# Designing a minibinder against OpuCA

The target is the carnitine transport ATP-binding protein OpuCA.

Target sequence: MSELNIQGLSYRYERRQPLILEQVSLTVRTGEIVGILGASGSGKSTLLRLIAGLETPEQGMIRLGERVLSDARVEVPPADRGIGMVFQDYALFPHLSAADNIAFGLHRMGRRERKTRLSELLELTQMAPYARRYPHELSGGQQQRVALARALAPGPALLLMDEPFSSLDAELRQSIRTELRAILRRTGTSCLLVSHDREDVEAICDRTLVVADGVWQEQSASGASADSPSSPGSSDASASDGKAREAKKTSLVLS

Starting minibinder: MTVNEKLEELERRFEDLIKKGMGDEEKEELREIMRELERLLEEYKNDEKIRNKIQDLMYHVSHFL

A model of the two together, with the target as the first chain:
């Protein structure tokens, strides 16, 4: 029902700077998990911040279901977009327990409803035994599950995930990828996930867009891994390379 | 005071407000936290890592305003 549709999105930090995003278009279908794979500095996180309302696009339109979130006349504040977000460093509040961090997403609910929803989220993420612990008493994977539960708490139509595995020890990543995918499938929440690590998107996402040199292209539509050129994580897209006309290759809507 | 120390201070003030509950005084304090974050964002707009940290906290604060 709540499909994300982005049309012709362009953005720069300042008027005298090159465009970071140029005419970017994409769609996330209801219940779909879409990955964006690219190097640091490629504009992946900037796109998430535009969708969340933390930045305002120079041009283009962002729509979620029937709602226009951003266009030439409309800019919906972050709190009213119905979007959850998991940040790269999880941004847990260090002096709140796991349960209190999750309840942050429940502040608009009545007291009885909050208690019920909190229990559901703790069970969904297997954090019930750790509900009273503080972030420094949790593993990186447990911190991620708290951040995920917090983002899911208000029942968002869309979940944004910014490098959700980058701060985890390598030996833990695969099991946590598997757990994250299972939670996302169980909730049916639509998701847009950005990463520089191909293994993240291959383990979790239904399809992947690859960003290289300002060009946004879909990797193989069959869900097969590794059909596209690898992104070894070597590069800050060296902003000076992009000629505007190559950005148009990313206009295709993926299905 | 470093920017990271200032962000930790603002984050702690926000956490304390969450624990207290949101009356009119608490919402006015929250608006002051947001104004301080907006000043920091302008000052550090060219440092992407610091800018992102500021915006992450602004995102959470905005949900209570």
């Amino acid at each position: 029902m709540s499909e994300l549709n982005i049309q012709g999105l362009s953005y720069r930090y300042e008027r005298r700077q090159p465009l970071i995003l140029e005419q970017v278009s994409l769609t996330v279908r209801t219940g779909e998990i879409v990955g964006i794979l690219g190097a640091s500095g490629s504009g992946k996180s900037t796109l998430l911040r535009l969708i969340a309302g933390l930045e305002t696009p120079e041009q283009g339109m962002i729509r979620l279901g029937e709602r226009v979130l951003s266009d030439a006349r409309v800019e919906v504040p972050p709190a009213d977009r119905g979007i959850g977000m998991v940040f790269q460093d999880y941004a847990l509040f260090p002096h709140l327990s796991a349960a209190d961090n999750i309840a942050f997403g429940l502040h608009r609910m009545g007291r009885r409803e909050r208690k019920t929803r909190l229990s559901e989220l703790l069970e969904l993420t297997q954090m019930a035994p750790y509900a009273r612990r503080y972030p420094h008493e949790l593993s990186g994977g447990q911190q991620q599950r708290v951040a995920l539960a917090r983002a899911l708490a208000p029942g968002p139509a869309l979940l944004l995930m910014d490098e959700p595995f980058s701060s985890l020890d390598a030996e833990l990543r695969q099991s946590i990828r598997t757990e994250l995918r299972a939670i996302l499938r169980r909730t049916g929440t639509s998701c847009l996930l950005v990463s520089h690590d191909r293994e993240d998107v291959e383990a979790i996402c239904d399809r992947t867009l690859v960003v290289a040199d300002g060009v946004w292209q879909e990797q193989s539509a069959s869900g097969a891994s590794a059909d596209s050129p690898s992104s070894p994580g070597s590069s800050d897209a060296s902003a000076s390379d992009g000629k505007a006309r190559e950005a148009k290759k990313t206009s295709l809507v993926l299905s | 005071m470093t920017v990271n120390e200032k962000l930790e201070e603002l984050e702690r003030r926000f956490e304390d407000l969450i624990k207290k509950g949101m009356g009119d005084e608490e919402k006015e304090e929250l608006r002051e936290i947001m104004r301080e974050l907006e000043r920091l964002l302008e000052e550090y707009k060219n440092d992407e890592k610091i800018r992102n940290k500021i915006q992450d906290l602004m995102y959470h604060v905005s949900h209570f305003l």

All structures here are computed, and each mutation's effect is inferred from prediction rather than measured.

## Around target F93 and H107

The first candidate carries E11D and F64W, and predicted binding is greatly reduced. In binder helix 1, the shorter D11 only grazes target F93, which E11 rests against. In helix 3, W64 meets target F104 and H107 just as F64 does. Lost reach or extra bulk could be responsible.

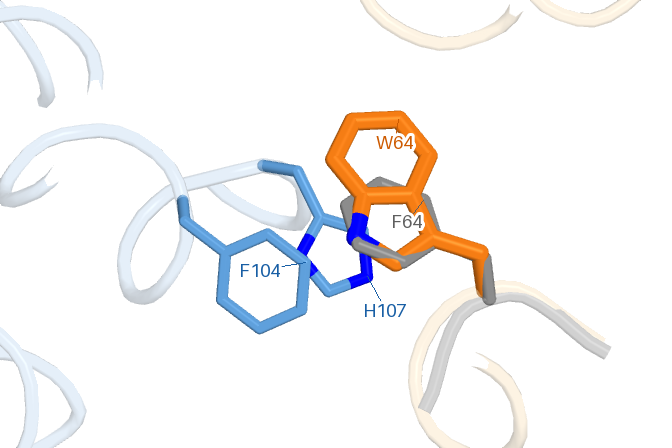
F64W beside target F104 and H107, with the old side chain gray, the new one orange and target residues blue. Throughout, dashed lines are the polar contacts of just the one model drawn; the text goes by what most predictions agree on, which may be fewer bonds.

E15Y with H63Q also sharply reduces predicted binding. The incumbent, still the starting design, uses E15 to hydrogen-bond to the target H95 backbone and H63 to contact target A79 and H107. The variant cannot be placed reliably, leaving the cause open.

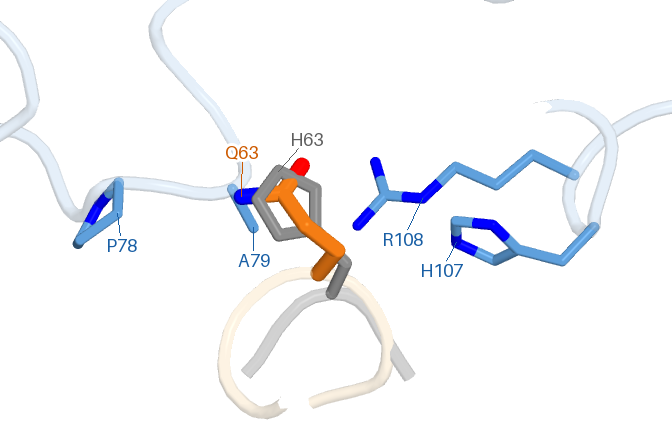
H63Q with target P78, A79, H107 and R108.

## Around target R49 and E55

With Q55K and D56F, predicted binding is reduced. Binder K55 forms a salt bridge with target E55 but gives up the glutamine's hydrogen bond to target R49. Binder F56 lies against target F87, A91 and F93, sacrificing the aspartate's salt bridge to that same arginine. The added hydrophobic contact may not repay these losses.

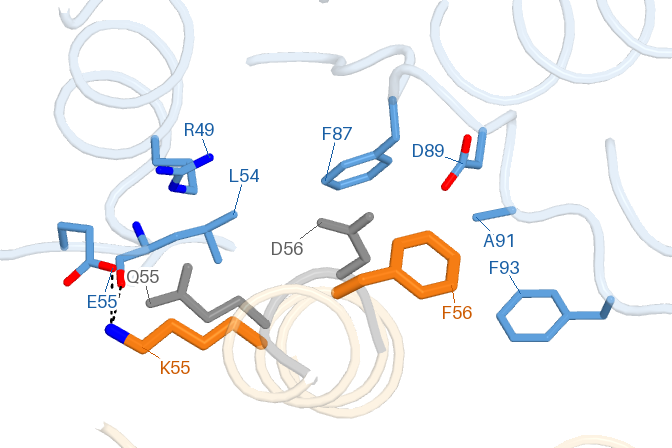
D56F and Q55K among target R49, L54, E55, F87 and F93.

Pairing E11R with R51P brings a large reduction in predicted binding. No dependable pose emerges. The binder reverses a charge beside target F93 and loses R51's salt bridge to target E55, while proline may also distort helix 3.

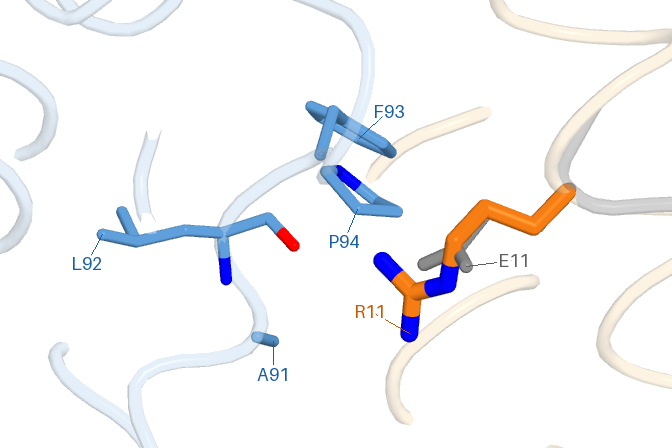
E11R laid onto the incumbent's pose, near target A91, L92, F93 and P94.

R51E and Q55E together greatly reduce predicted binding. Both original side chains engage target E55, so two new carboxylates would plausibly repel it, though the placement is too uncertain to confirm this.

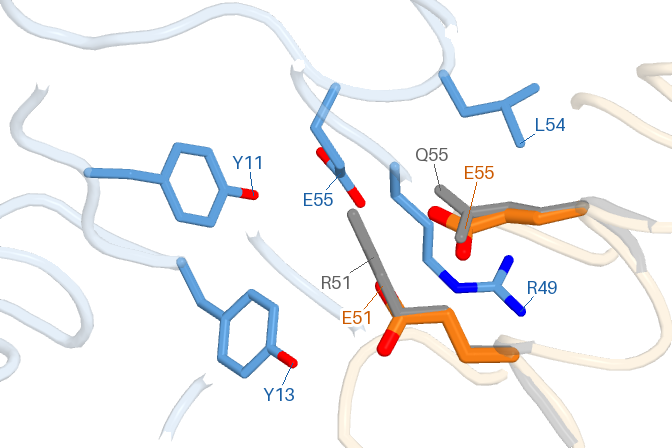
Q55E and R51E overlaid on the incumbent's pose, with target Y13, R49 and E55.

K45L plus D56N leaves predicted binding essentially unchanged. In the binder's loop, L45 sits more closely against target E14. Binder N56 keeps its contact with target F87 and hydrogen-bonds to target R49 in place of the salt bridge. Removing a negative charge near target D89 may offset that trade.

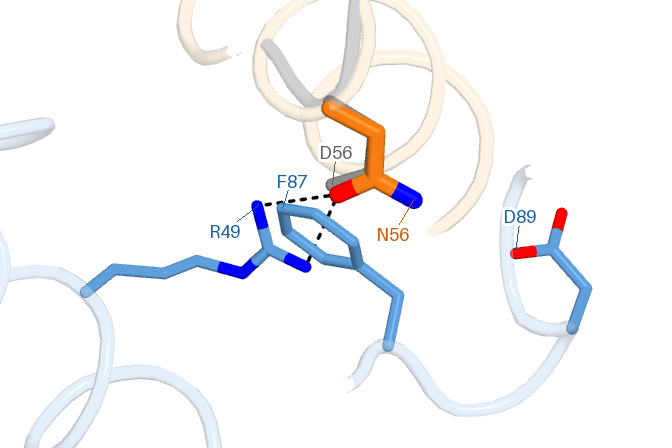
D56N with target R49, F87 and D89.

For F14H with R51F, predicted binding is heavily reduced. Binder F14 normally nestles against target F93 and F104, which a more polar histidine may suit poorly, and F51 cannot form a salt bridge with target E55. Without a trustworthy pose, neither can be singled out.

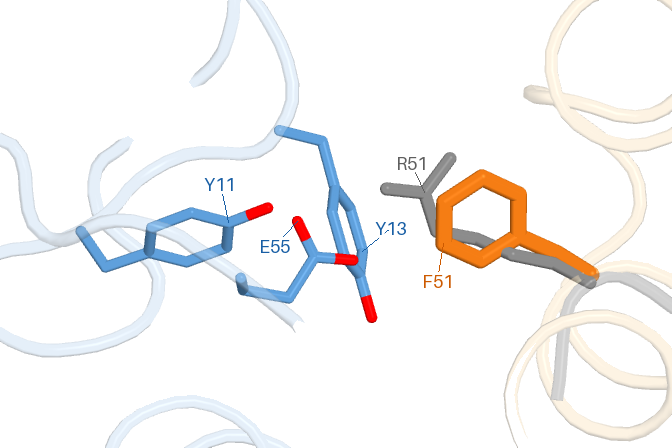
R51F superimposed on the incumbent's pose, beside target Y11, Y13 and E55.

## The hydrophobic surface from target L54 to F104

The K19M and Y59K candidate shows greatly reduced predicted binding. In the incumbent, K19 hydrogen-bonds to the target H95 backbone, while Y59 covers target L54, P78, M85 and F87 and bonds to the backbone of I83. The new pose is unresolved, but putting a charge into that largely nonpolar site is probably costly.

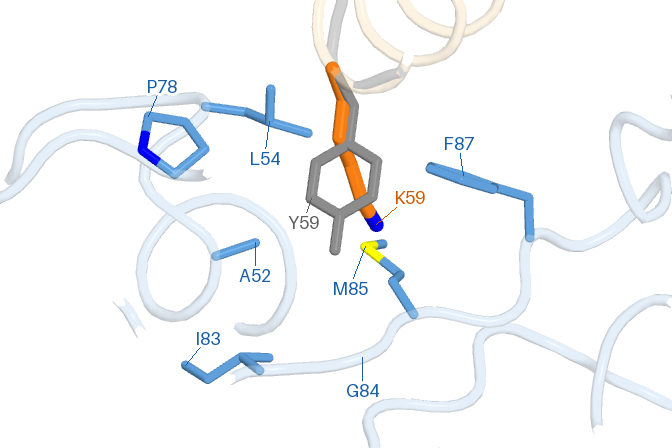
Y59K laid onto the incumbent's pose, among target L54, P78, I83, M85 and F87.

Predicted binding is about the same with K45N and H60W. Binder N45 gains a hydrogen bond to target E14. Binder W60 retains the histidine's contacts with target F87, F93 and F104 and reaches R150, so there appears to be room for a larger ring.

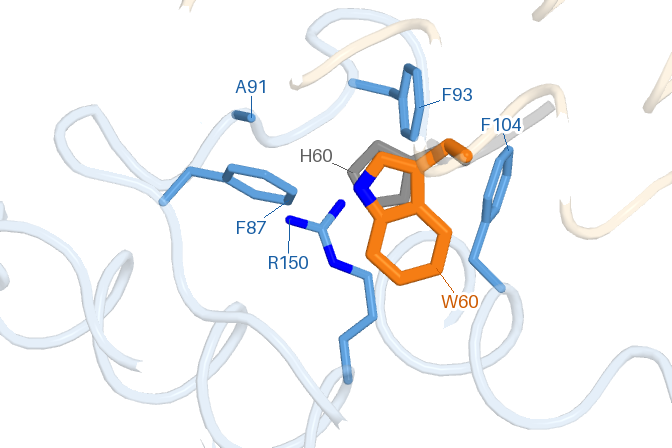
H60W with target F87, A91, F93, F104 and R150.

Combining E15K and Y59R reduces predicted binding steeply. The binder reverses a charge beside target H95 and again offers a cation to the nonpolar site around target M85. Its placement is unreliable, but the result echoes Y59K.

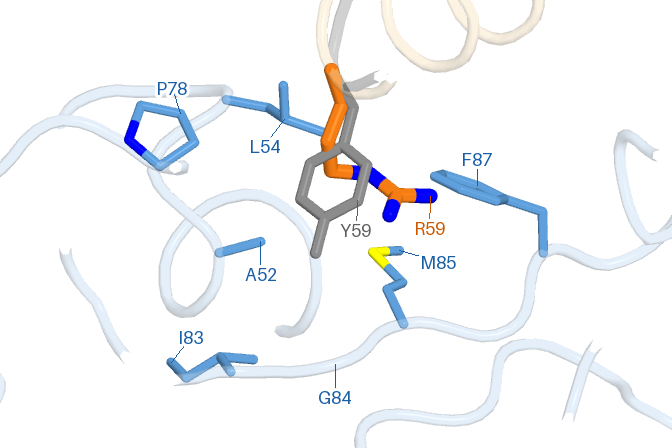
Y59R overlaid on the incumbent's pose, among target L54, I83, M85 and F87.

E15Y returns alongside I18F, and predicted binding is reduced. Binder Y15 keeps the hydrogen bond to the target H95 backbone, and F18 keeps contact with target F104. Both rings now touch target L96, which binder K19 no longer does. Crowding is possible, but the contacts offer no clear explanation.

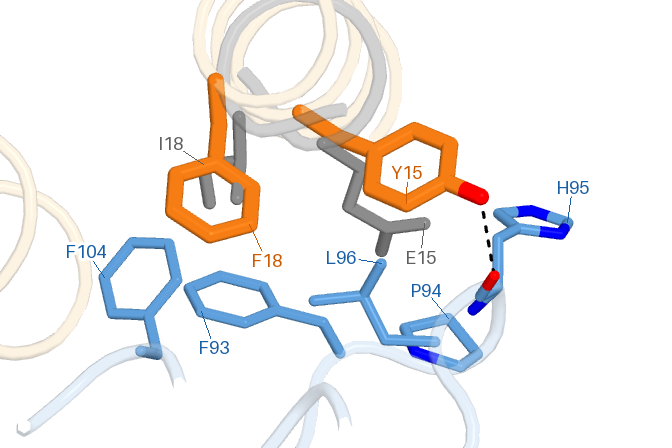
E15Y and I18F against target F93, H95, L96 and F104.

With Q55H and H60F, predicted binding is improved. Binder H55 lays its ring against target R49, L54 and E55, hydrogen-bonding only to the glutamate. Binder F60 adds target A91 and R150 to its contacts with F87, F93 and F104. A nonpolar ring plausibly suits this aromatic cluster better than histidine, although the credit cannot be divided. Both mutations pass into the new incumbent.

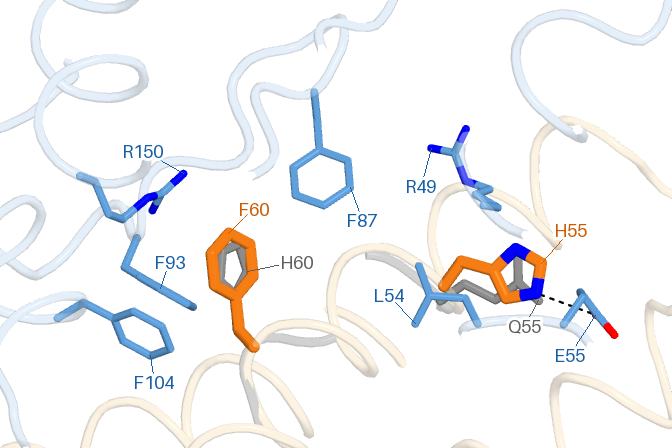
H60F and Q55H with target R49, L54, E55, F87, F93, F104 and R150.

Against this incumbent, E15S and Y59W leave predicted binding roughly unchanged. Binder S15 loses the glutamate's hydrogen bonds to target H95. Binder W59 forfeits the tyrosine's bonds to the target backbone but spreads further, onto target A52, P78 and G84. Broader packing may balance the losses; neither mutation is kept.

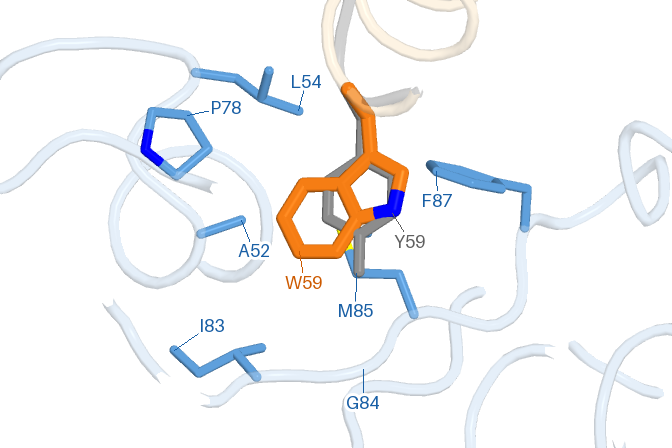
Y59W among target A52, L54, P78, I83, G84, M85 and F87.

## The flanks at target L96 and Y13

I18Y together with N46G improves predicted binding. Binder Y18 bridges target L96 and F104, where isoleucine reaches only F104. In the loop, G46 gives up hydrogen bonds to target E14 and Q17, while nearby binder E48 gains one to target T46. Wider coverage or a more accommodating loop could explain the gain, though F18 made the same bridge in a candidate that fared worse. Both mutations are carried forward.

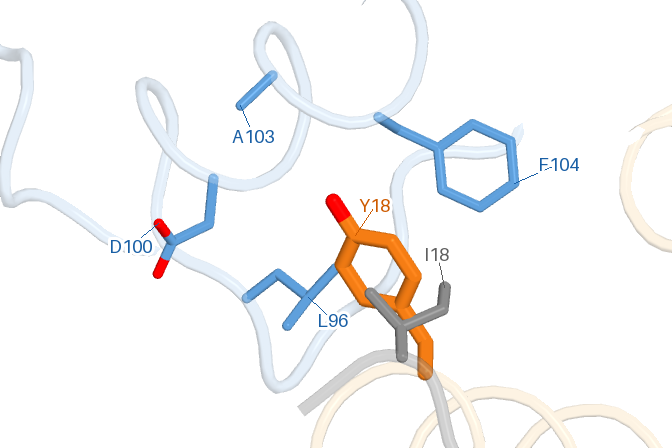
I18Y beside target L96, D100, A103 and F104.

Reverting with Y18I while adding N52E reduces predicted binding. Binder I18 lacks the contact with target L96. Binder E52 still lies against target R49 but brings its charge close to target D162, and binder K45 and E48 lose their links to target E14 and T46. Either lost packing or repulsion could account for the drop.

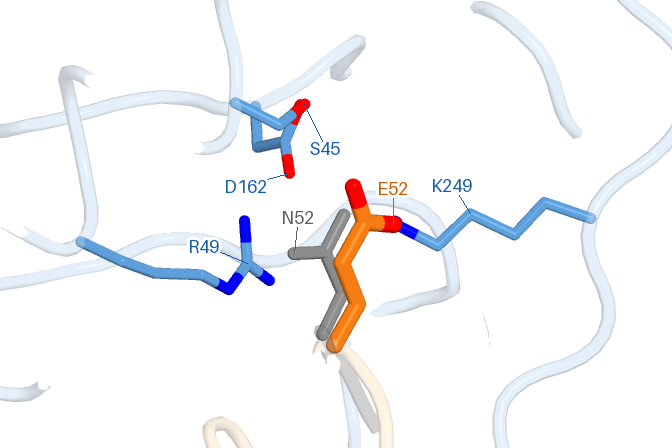
N52E with target S45, R49, D162 and K249.

R51W with N52S leaves predicted binding much as it is. Binder W51 rests on target Y13 and E55, replacing the arginine's salt bridge to E55 and hydrogen bond to target Y11. Binder S52 scarcely reaches target R49, whose salt bridge shifts from binder D56 to E48. These exchanges may cancel out, and the incumbent stays.

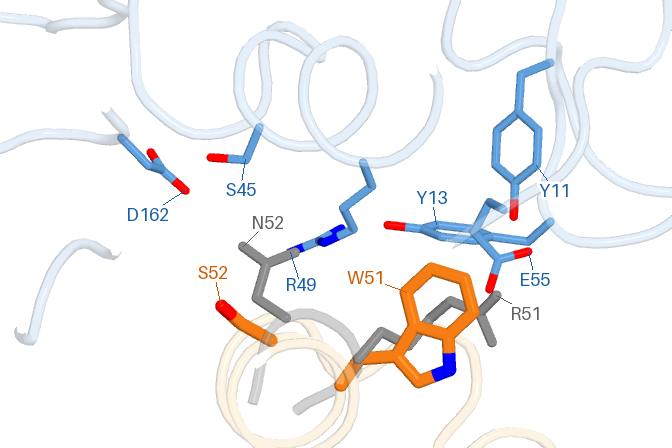
R51W and N52S with target Y11, Y13, R49, E55 and D162.

## What the target wants

The best design carries I18Y, N46G, Q55H and H60F, with a confidently modelled interface and improved predicted binding over the start.

Final sequence: MTVNEKLEELERRFEDLYKKGMGDEEKEELREIMRELERLLEEYKGDEKIRNKIHDLMYFVSHFL

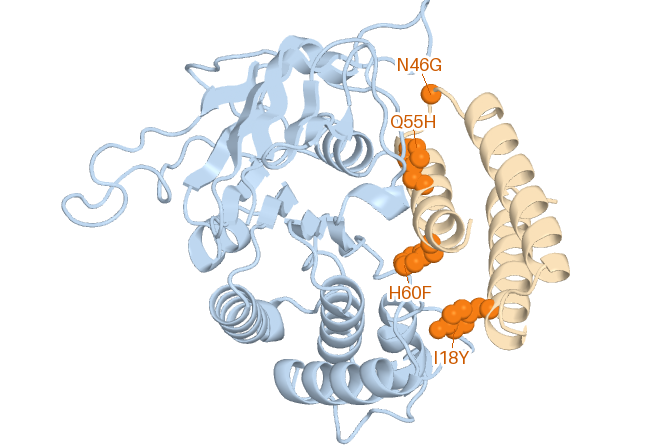
The final complex, with the target pale blue, the binder pale orange and side chains that differ from the start as orange spheres.

Because mutations come in pairs, individual preferences remain inferences. The predictions favor an aromatic core: binder F14, Y18, F60 and F64 around target F104, with F14 and F60 also covering target F93. Binder position 59 appears to need a large aromatic, tyrosine or tryptophan, against target L54, M85 and F87.

At the rim, they favor binder H55 between target R49 and E55, and aspartate or asparagine at binder position 56 to engage target R49. Binder R51 suits target E55, although tryptophan is tolerated alongside N52S. The favored design also keeps E11 against target F93, E15 and K19 at target H95, H63 at target H107, and glycine at loop position 46.

The changes to avoid, judging by these predictions, are positive charge at binder position 59, acids facing target E55 or D162, proline within helix 3, and hydrophobic bulk gained at the expense of polar bonds to target R49.